Substitutions in a minibinder against a DUF427 domain-containing protein

The target was a DUF427 domain-containing protein from Pyricularia oryzae.

Target sequence: MPTCKATASVDGQTIAETTEWEEVEGNVYFPPQAVRKDEYFTDTDLHTHCPWKGDASYYTITVGGKKLDNAAWYYPTPKAEAQNIKDYVAFCKSLPGMLLLALRKPVNSRT

Starting binder, a 79-residue minibinder: DPEEEFKKVIELLKKALKNINSDKVEEALDELRKLVKELGISYEELHVVLQNLKEIPKEEFSEEDYKKMRKMIREAFSN

Structure prediction before any mutation:
């Protein structure tokens, strides 16, 4: 019965799923292999800087006819304290149609 | 409730943008800080909300205003 699983879905379509993830600042970060970039994700020109994590790049998510602009981000060249999320993908948890579920992760490598 | 939570964040970002060149911007940022903490909205999510606001045709703020707002968000909301 006890399984650790995190999923992200848009209007019922799963777009990312993993049994191992990182949690940083309340965001669930999916490993890059859990995210099918060629199916639902398009790079955007939004880039932001976080003083301790580094520079973030963003994806727009498209599922069927629904488009969630800049709804996911990742850090391709993170600073030293954020190396555990290098290339990991996080999602805006409150966007309409986005559902982000994480069923109990027993150990969190970040605080 | 998540839609209503993000709507409140959008309205405060609009208030801050409208006042970007006045003393009232700090008041809007203080309100936003409290709301973000209450709702658990992350630093990156604020940037997403700001970008989506920029893409609404009805709202007319300059590129310079958005650049200033991103800098203010970085200074006020990143650790």
């Amino acid at each position: 019965m006890p399984t650790c699983k995190a999923t992200a879905s848009v209007d019922g379509q799963t777009i990312a799923e993993t049994t191992e993830w990182e949690e940083v600042e309340g965001n669930v970060y999916f490993p890059p292999q859990a995210v099918r970039k060629d199916e639902y994700f398009t790079d955007t020109d939004l880039h932001t800087h976080c003083p301790w994590k580094g520079d973030a790049s963003y994806y727009t998510i498209t599922v069927g006819g629904k488009k969630l602009d800049n709804a996911a981000w990742y850090y391709p060249t993170p600073k030293a304290e954020a190396q555990n999320i290098k290339d990991y993908v996080a999602f805006c948890k409150s966007l309409p149609g986005m559902l982000l579920l994480a069923l109990r992760k027993p150990v969190n490598s970040r605080t | 409730d998540p839609e209503e939570e993000f709507k409140k964040v959008i309205e405060l970002l609009k208030k801050a943008l409208k006042n970007i060149n006045s003393d009232k911007v700090e008041e809007a940022l203080d309100e936003l800080r409290k709301l973000v903490k209450e709702l658990g909205i992350s630093y990156e999510e604020l940037h997403v909300v700001l970008q989506n606001l920029k893409e609404i045709p009805k709202e007319e703020f300059s590129e310079e205003d958005y650049k200033k707002m991103r800098k203010m968000i970085r200074e006020a909301f990143s650790n």

Every structure and outcome described here was computed, and none has been confirmed by experiment.

1. After Y43→H, E44→K, H47→S and S78→G, the binder was predicted to bind far more loosely than its parent, the starting design. In the parent's third helix, Y43 lay against target H49 and C50, E44 formed a salt bridge with target K53, and H47 rested on target T48. S78, in the fourth helix, touched target P51. The variant could not be placed reliably on the target. A lysine facing K53 may have been repelled, but the simultaneous changes prevented assigning the loss to any one of them.

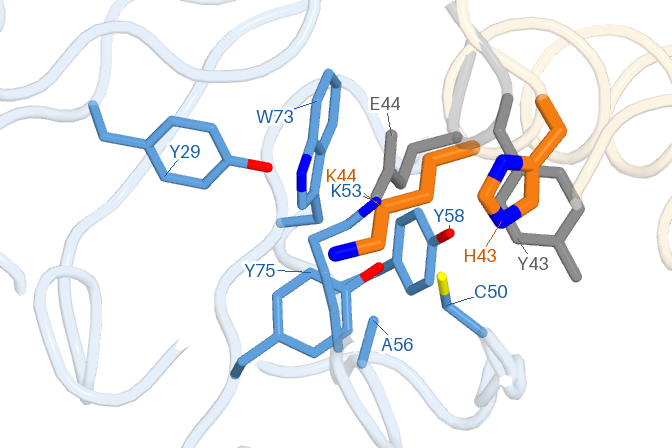
E44→K and Y43→H laid onto the parent's pose near target C50, K53, W73 and Y75, with old side chains gray, new ones orange and target residues blue. Here and below, any dashes link polar atoms that lie close in one sampled model; some don't hold up in repeat predictions, and the text doesn't count them.

2. With E44→M alone in place, the modelled binding was far worse, and no dependable bound structure emerged. Besides pairing with target K53, the glutamate had lain against target W73 and Y75 and hydrogen-bonded to Y75, although it also sat near the like charge of target E25. Methionine has similar reach but no charge and little capacity for hydrogen bonding, which suggested that filling the space was not enough.

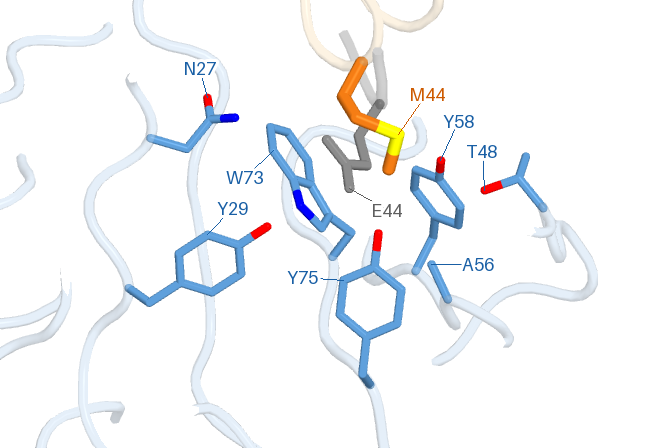
E44→M with target N27, Y58, W73 and Y75.

3. For E44→G, the prediction was again much weaker binding, with the binder's placement uncertain. Glycine removed the side chain that had reached target K53, W73 and Y75. It also tends to destabilize helices, so both lost contacts and a less stable third helix could have contributed.

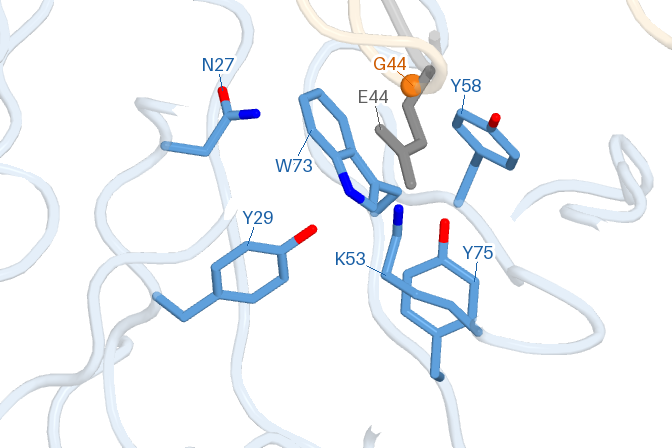
E44→G with target K53, Y58, W73 and Y75.

4. After E44→F, the binder was expected to bind far more loosely, and its position on the target was unresolved. A phenyl ring might seem a good neighbor for target W73 and Y75, but it can supply neither the salt bridge to K53 nor the hydrogen bond to Y75. The site appeared to need the carboxylate despite its aromatic lining.

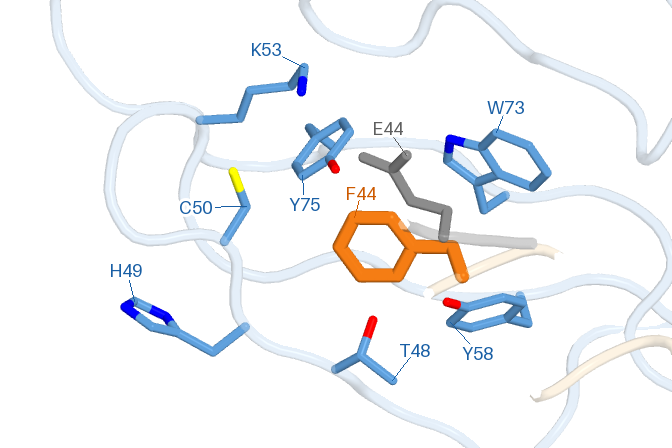
E44→F with target K53, Y58, W73 and Y75.

5. With Q51→W in the third helix, the binder was predicted to bind the target worse. Glutamine had rested against L46 in a target loop, and tryptophan did the same. The larger hydrophobic side chain found no additional partner, and the contacts did not explain the decline.

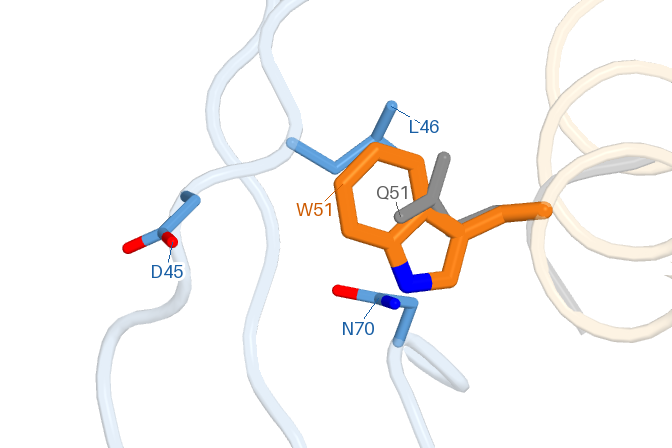
Q51→W with target D45, L46 and N70.

6. The substitution Y43→R weakened computed binding relative to the parent. Tyrosine had lain against H49 and C50 on a target strand and hydrogen-bonded to the backbone of that H49. Arginine kept the C50 contact and formed a salt bridge with target E25, but it lost H49 and brought a positive charge close to target K53. The new ion pair apparently did not make up for the missing ring and the nearby like charge.

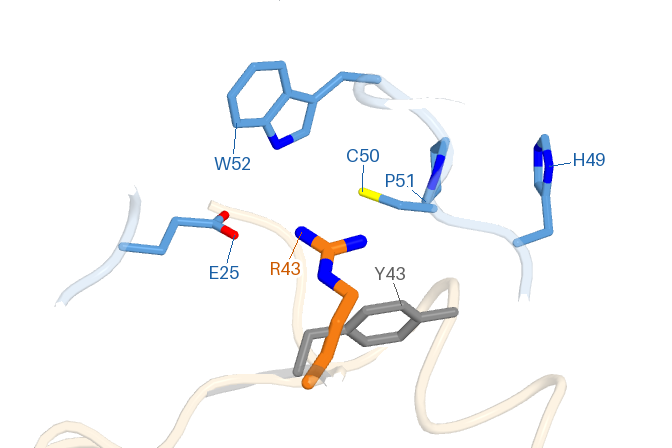
Y43→R with target E25, H49, C50 and P51.

7. After E3→Q, E5→L, F6→V and S42→T, the binder was predicted to bind more loosely. In the first helix, E3 had touched target P96 and F6 had covered target S94 and L95. Neither replacement held a contact, and position 5 had none before or after. In the loop preceding the third helix, T42 kept serine's hydrogen bond to target N27 and settled against G26 and N27, while binder E44 also gained a bond to N27. Losing the first helix's contacts may have outweighed these gains, though no substitution was tested separately.

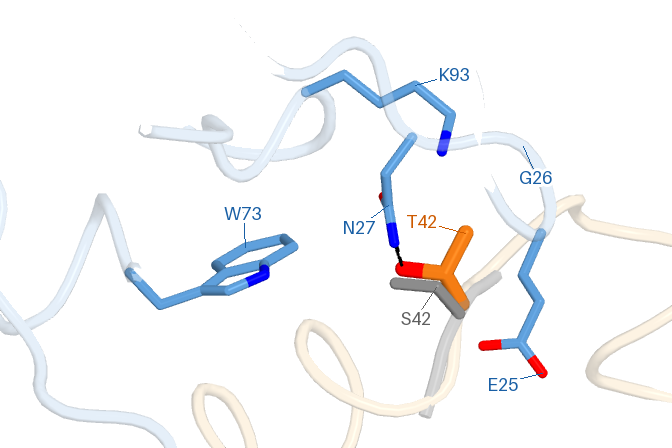
S42→T with target E25, G26, N27 and K93.

8. With Q51→E in place, the modelled binding was worse than the parent's. Glutamate touched target L46 just as glutamine had, so the contacts again offered no explanation. Neither added charge nor, in variant 5, added bulk had helped here, and glutamine stayed.

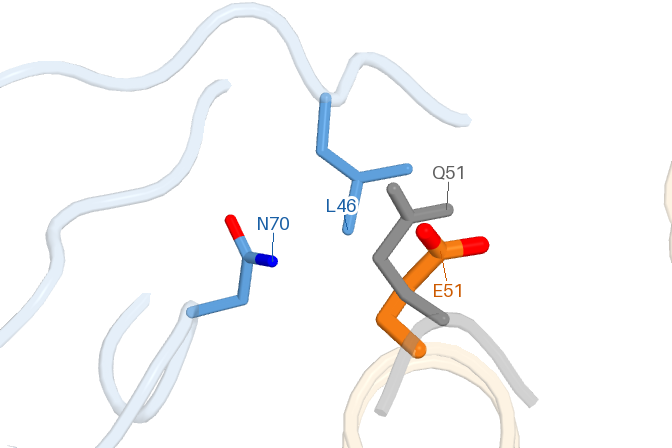
Q51→E with target L46 and N70.

9. For Y43→F, E44→R, E55→D and N79→V together, the prediction was much weaker binding. R44 touched target W73 and hydrogen-bonded to Y58 and Y75, but placed its positive charge near K53, the glutamate's former partner. The binder shifted, leaving F43 without a stable contact and separating binder S42, H47 and V48 from target N27, T48 and Y58, respectively. Binder Q51 and N52 gained contacts along target L68 to N70, while positions 55 and 79 had no lasting partner before or after. The charge reversal at 44 was the likeliest cause, given the earlier single substitutions there.

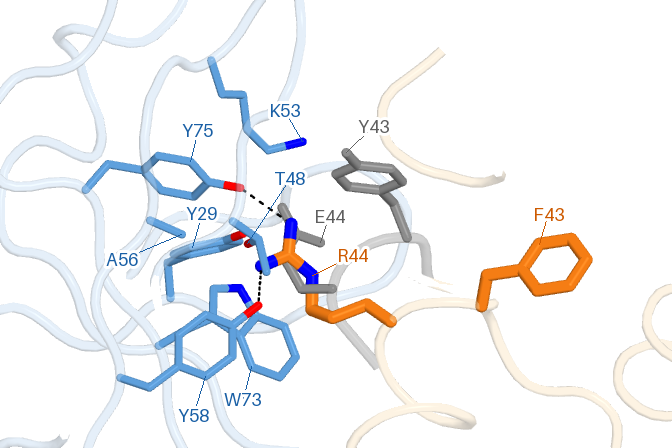
E44→R and Y43→F with target K53, Y58, W73 and Y75.

10. After V49→H, the binder was predicted to bind more tightly. Valine, in the third helix, had made no lasting contact with the target. Histidine reached a target loop, lying against S94 and L95 and hydrogen-bonding to S94. Binder I41 also came to touch S94, and binder N52 gained contact with target D69 and a hydrogen bond to N70. A longer side chain with a polar ring seemed well suited to neighboring serine and leucine residues. This variant became the parent.

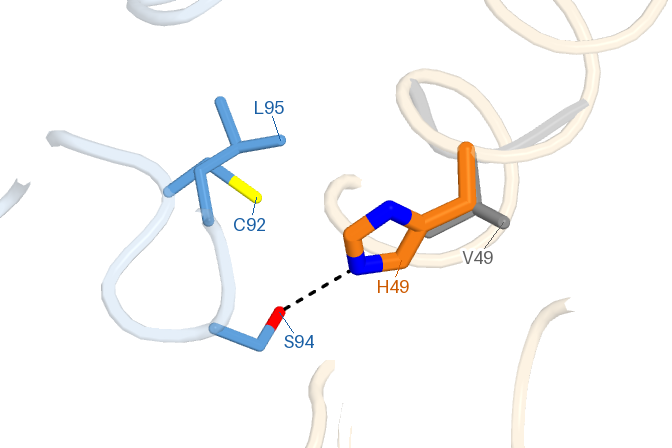
V49→H with target C92, S94 and L95.

11. With A28→I in the second helix, the binder was expected to bind about as well as the new parent. Neither side chain engaged the target. Elsewhere, binder F6 traded target P96 for S94, and binder V48 picked up target L95. These rearrangements brought no apparent net benefit, and the substitution was not kept.

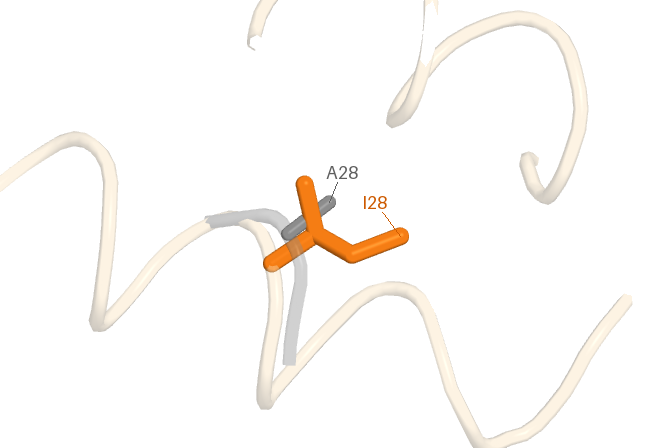
A28→I, with no target residue close enough to be drawn.

12. The combination Y43→G, E44→S, R70→T and R74→Q greatly weakened computed binding. Glycine gave up the tyrosine's contacts with target H49 and C50, and serine kept only target W73, losing K53 and Y75. In the fourth helix, T70 lost the arginine's faint contact with target L46 and T48, while Q74 only grazed target H49 and no longer reached P51. Binder E3 and S78 also lost target P96 and P51, respectively. Shortening both 43 and 44 probably removed much of the interface's center, although the individual effects could not be separated.

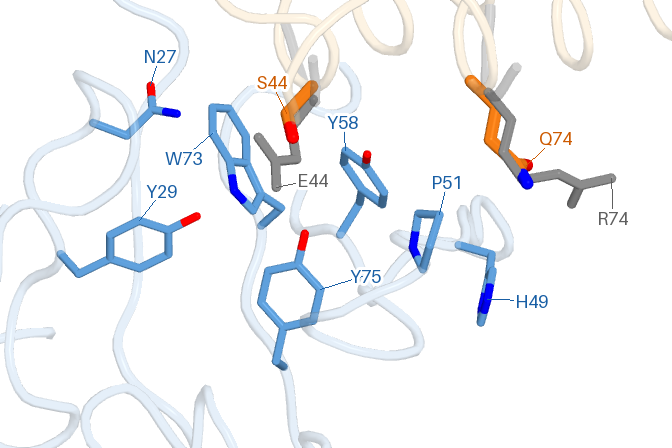
E44→S and R74→Q with target H49, P51, W73 and Y75.

13. After G40→H, E44→L, E45→D and R70→D, the binder was predicted to bind far more loosely, with no trustworthy docked arrangement. In the parent, the loop residue G40 made a backbone hydrogen bond to target K93, and R70 only brushed the target. E45 lay against target W73 and C92, formed a salt bridge with K93, and hydrogen-bonded to S94 and to the backbones of K93 and S94. Aspartate might have been too short for that network, but removing the carboxylate at 44 could have been sufficient to explain the result.

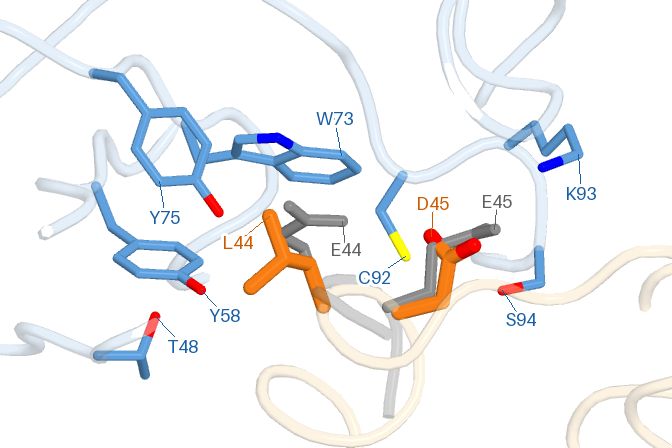
E44→L and E45→D laid onto the parent's pose near target W73, Y75, C92, K93 and S94.

14. With Y43→F, E55→K, S78→Y and N79→Q in place, the modelled binding was better. F43 stayed against target H49 and C50, though without the tyrosine's hydrogen bond. In the third helix, E55 had sat near the like charge of target D69, and K55 formed a salt bridge with it. Where S78 had touched only target P51, Y78 spread across E25, C50, P51 and W52 and hydrogen-bonded to E25 and K53. The terminal Q79 lost the asparagine's slight contact with target E25 and W52.

Binder G40 and I41 lost their contacts with target K93 and S94, and E44 no longer lay against Y75, though it kept the hydrogen bond. The matched charge at 55 and the broad aromatic contact at 78 were plausible sources of the gain, but neither was isolated. All four substitutions were carried forward into the new parent.

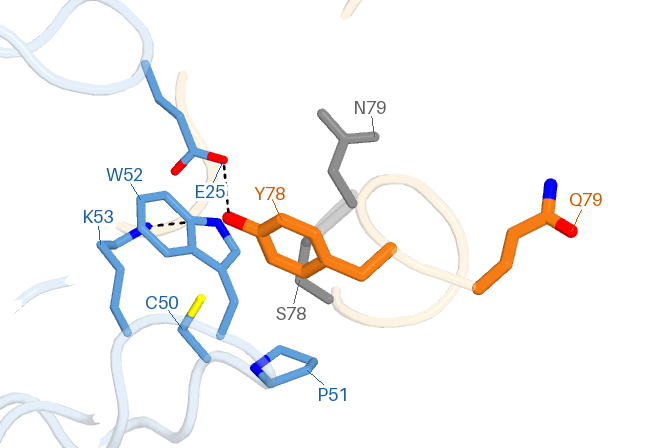
S78→Y and N79→Q with target E25, C50, P51, W52 and K53.

15. For R74→E, predicted binding was essentially unchanged. Glutamate touched target P51 from the fourth helix as arginine had, and binder E44 settled back against target Y75. Tolerance of a charge reversal suggested that this contact depended little on charge. The parent was retained.

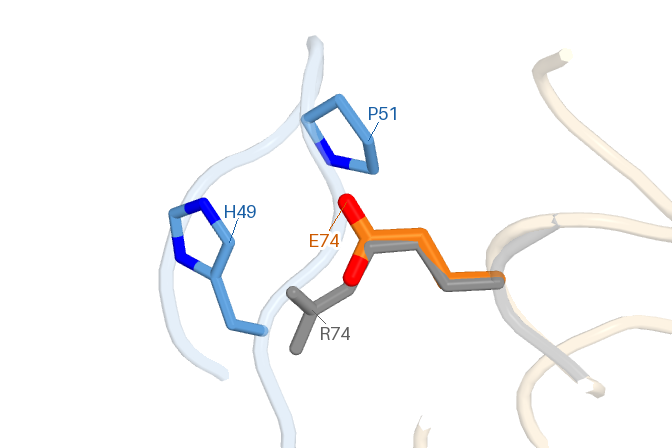
R74→E with target H49 and P51.

16. After E44→Y, the binder was expected to bind far more loosely. Tyrosine lay against target K53, W73 and Y75 and hydrogen-bonded to K53 and Y75, but the glutamate's salt bridge and its bond to target N27 were gone. Binder S42 also lost its bond to N27, and F43 moved from target H49 and C50 to T48. Even a well-contacted neutral residue apparently could not replace the carboxylate, and its bulk may have displaced its neighbors.

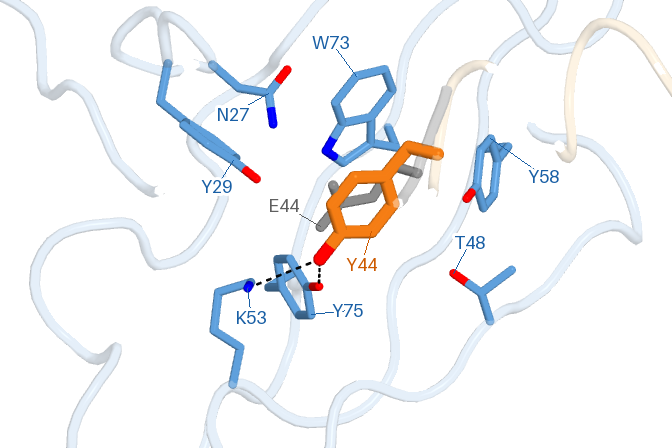
E44→Y with target N27, K53, W73 and Y75.

17. With R74→L in place, the binder was predicted to bind about as well as the parent, which was kept. Leucine maintained the contact with target P51, and binder E44 again came to rest against target Y75. Basic, acidic and hydrophobic side chains had now fared alike, perhaps because each offered enough nonpolar surface to meet the proline.

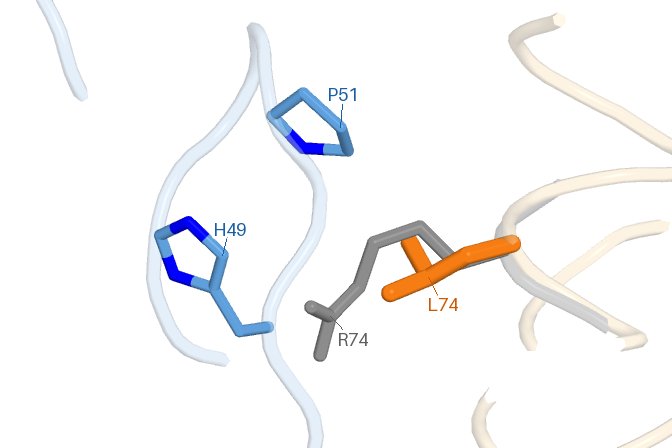
R74→L with target H49 and P51.

18. The set E44→M, E45→L, Q51→L and K55→Q greatly weakened computed binding and left no reliable model of the complex. It removed the binder charges that had paired with target K53, K93 and D69, and changed the side chain touching target L46. E44→M had already been very damaging alone in the starting design, so this variant said little about the other three substitutions.

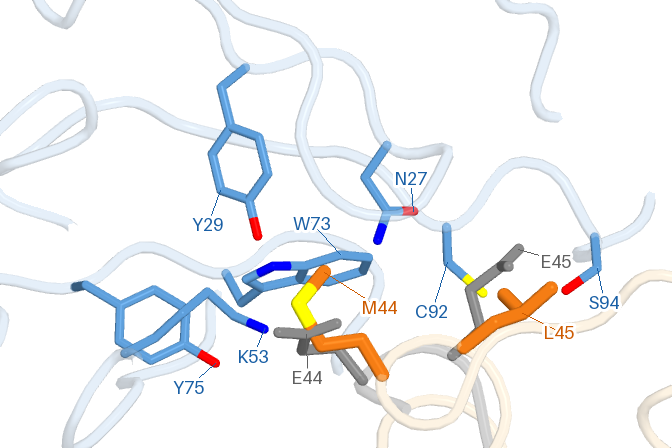
E44→M and E45→L laid onto the parent's pose near target K53, W73, Y75, C92 and S94.

19. After E45→Q, the binder was predicted to bind more loosely. Glutamine remained against target W73 and C92, touched K93 and hydrogen-bonded to N27. However, it lost the salt bridge to K93 and the hydrogen bonds to K93 and S94. New contacts from binder E5, F6 and H49 to target S94, L95 and C92, respectively, did not compensate. Since the two side chains are nearly the same size, the carboxylate's charge and hydrogen bonding probably made the difference.

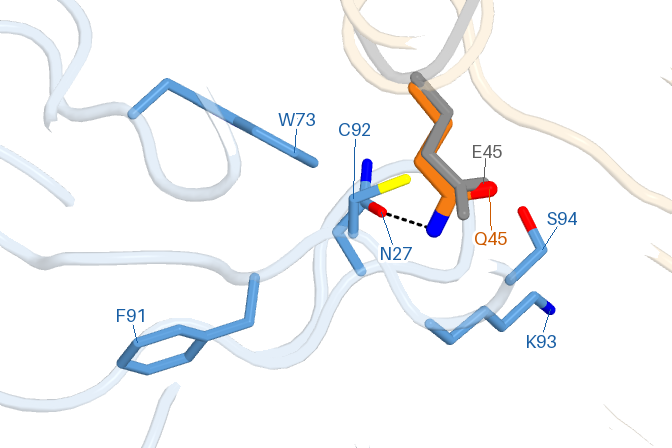
E45→Q with target N27, W73, C92, K93 and S94.

The best design was variant 14, which differed from the start by Y43→F, V49→H, E55→K, S78→Y and N79→Q. It was predicted to bind far better than the starting design, and its interface was modelled with confidence.

Final sequence: DPEEEFKKVIELLKKALKNINSDKVEEALDELRKLVKELGISFEELHVHLQNLKKIPKEEFSEEDYKKMRKMIREAFYQ

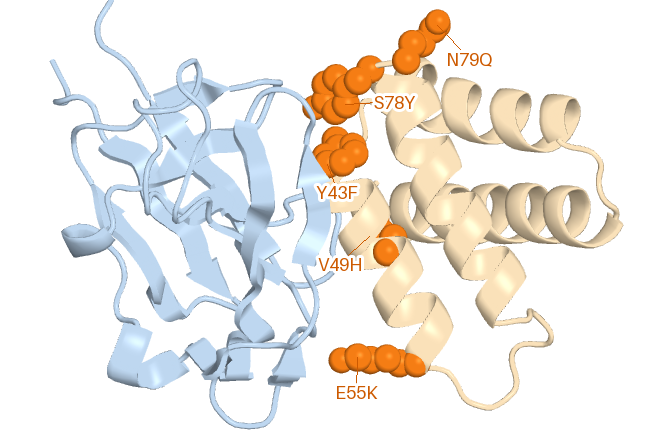
The final complex, with the target pale blue, the binder pale orange and the side chains that differ from the start as orange spheres.

For this target, the predictions favored an interface carried by the binder's third helix, with glutamates at 44 and 45 facing target K53 and K93 on either side of W73. Position 44 was the least tolerant of those tested: every variant that replaced it was computed to bind far worse, including single changes to methionine, glycine, phenylalanine and tyrosine. At 45, even glutamine carried a predicted cost.

Around that pair, the predictions favored an aromatic ring at binder 43 against target H49 and C50, and histidine at binder 49 against target S94 and L95, the only gain traced to a single substitution. They also supported lysine at 55 opposite target D69 and tyrosine at 78 across target E25 and C50 to K53, although these were only tested as part of a group. Binder S42, H47, V48 and N52 supplied further contacts with target N27, T48, Y58 and N70, respectively, but were never varied alone.

The changes the predictions disfavored were neutralizing either glutamate, placing a positive charge near target K53, and replacing Q51 with tryptophan or glutamate. Trimming binder F6, which met the target's S94 to P96 loop, was also suspect on the evidence of one combined variant. Binder positions 28 and 74 accepted the substitutions tried with no predicted gain or loss.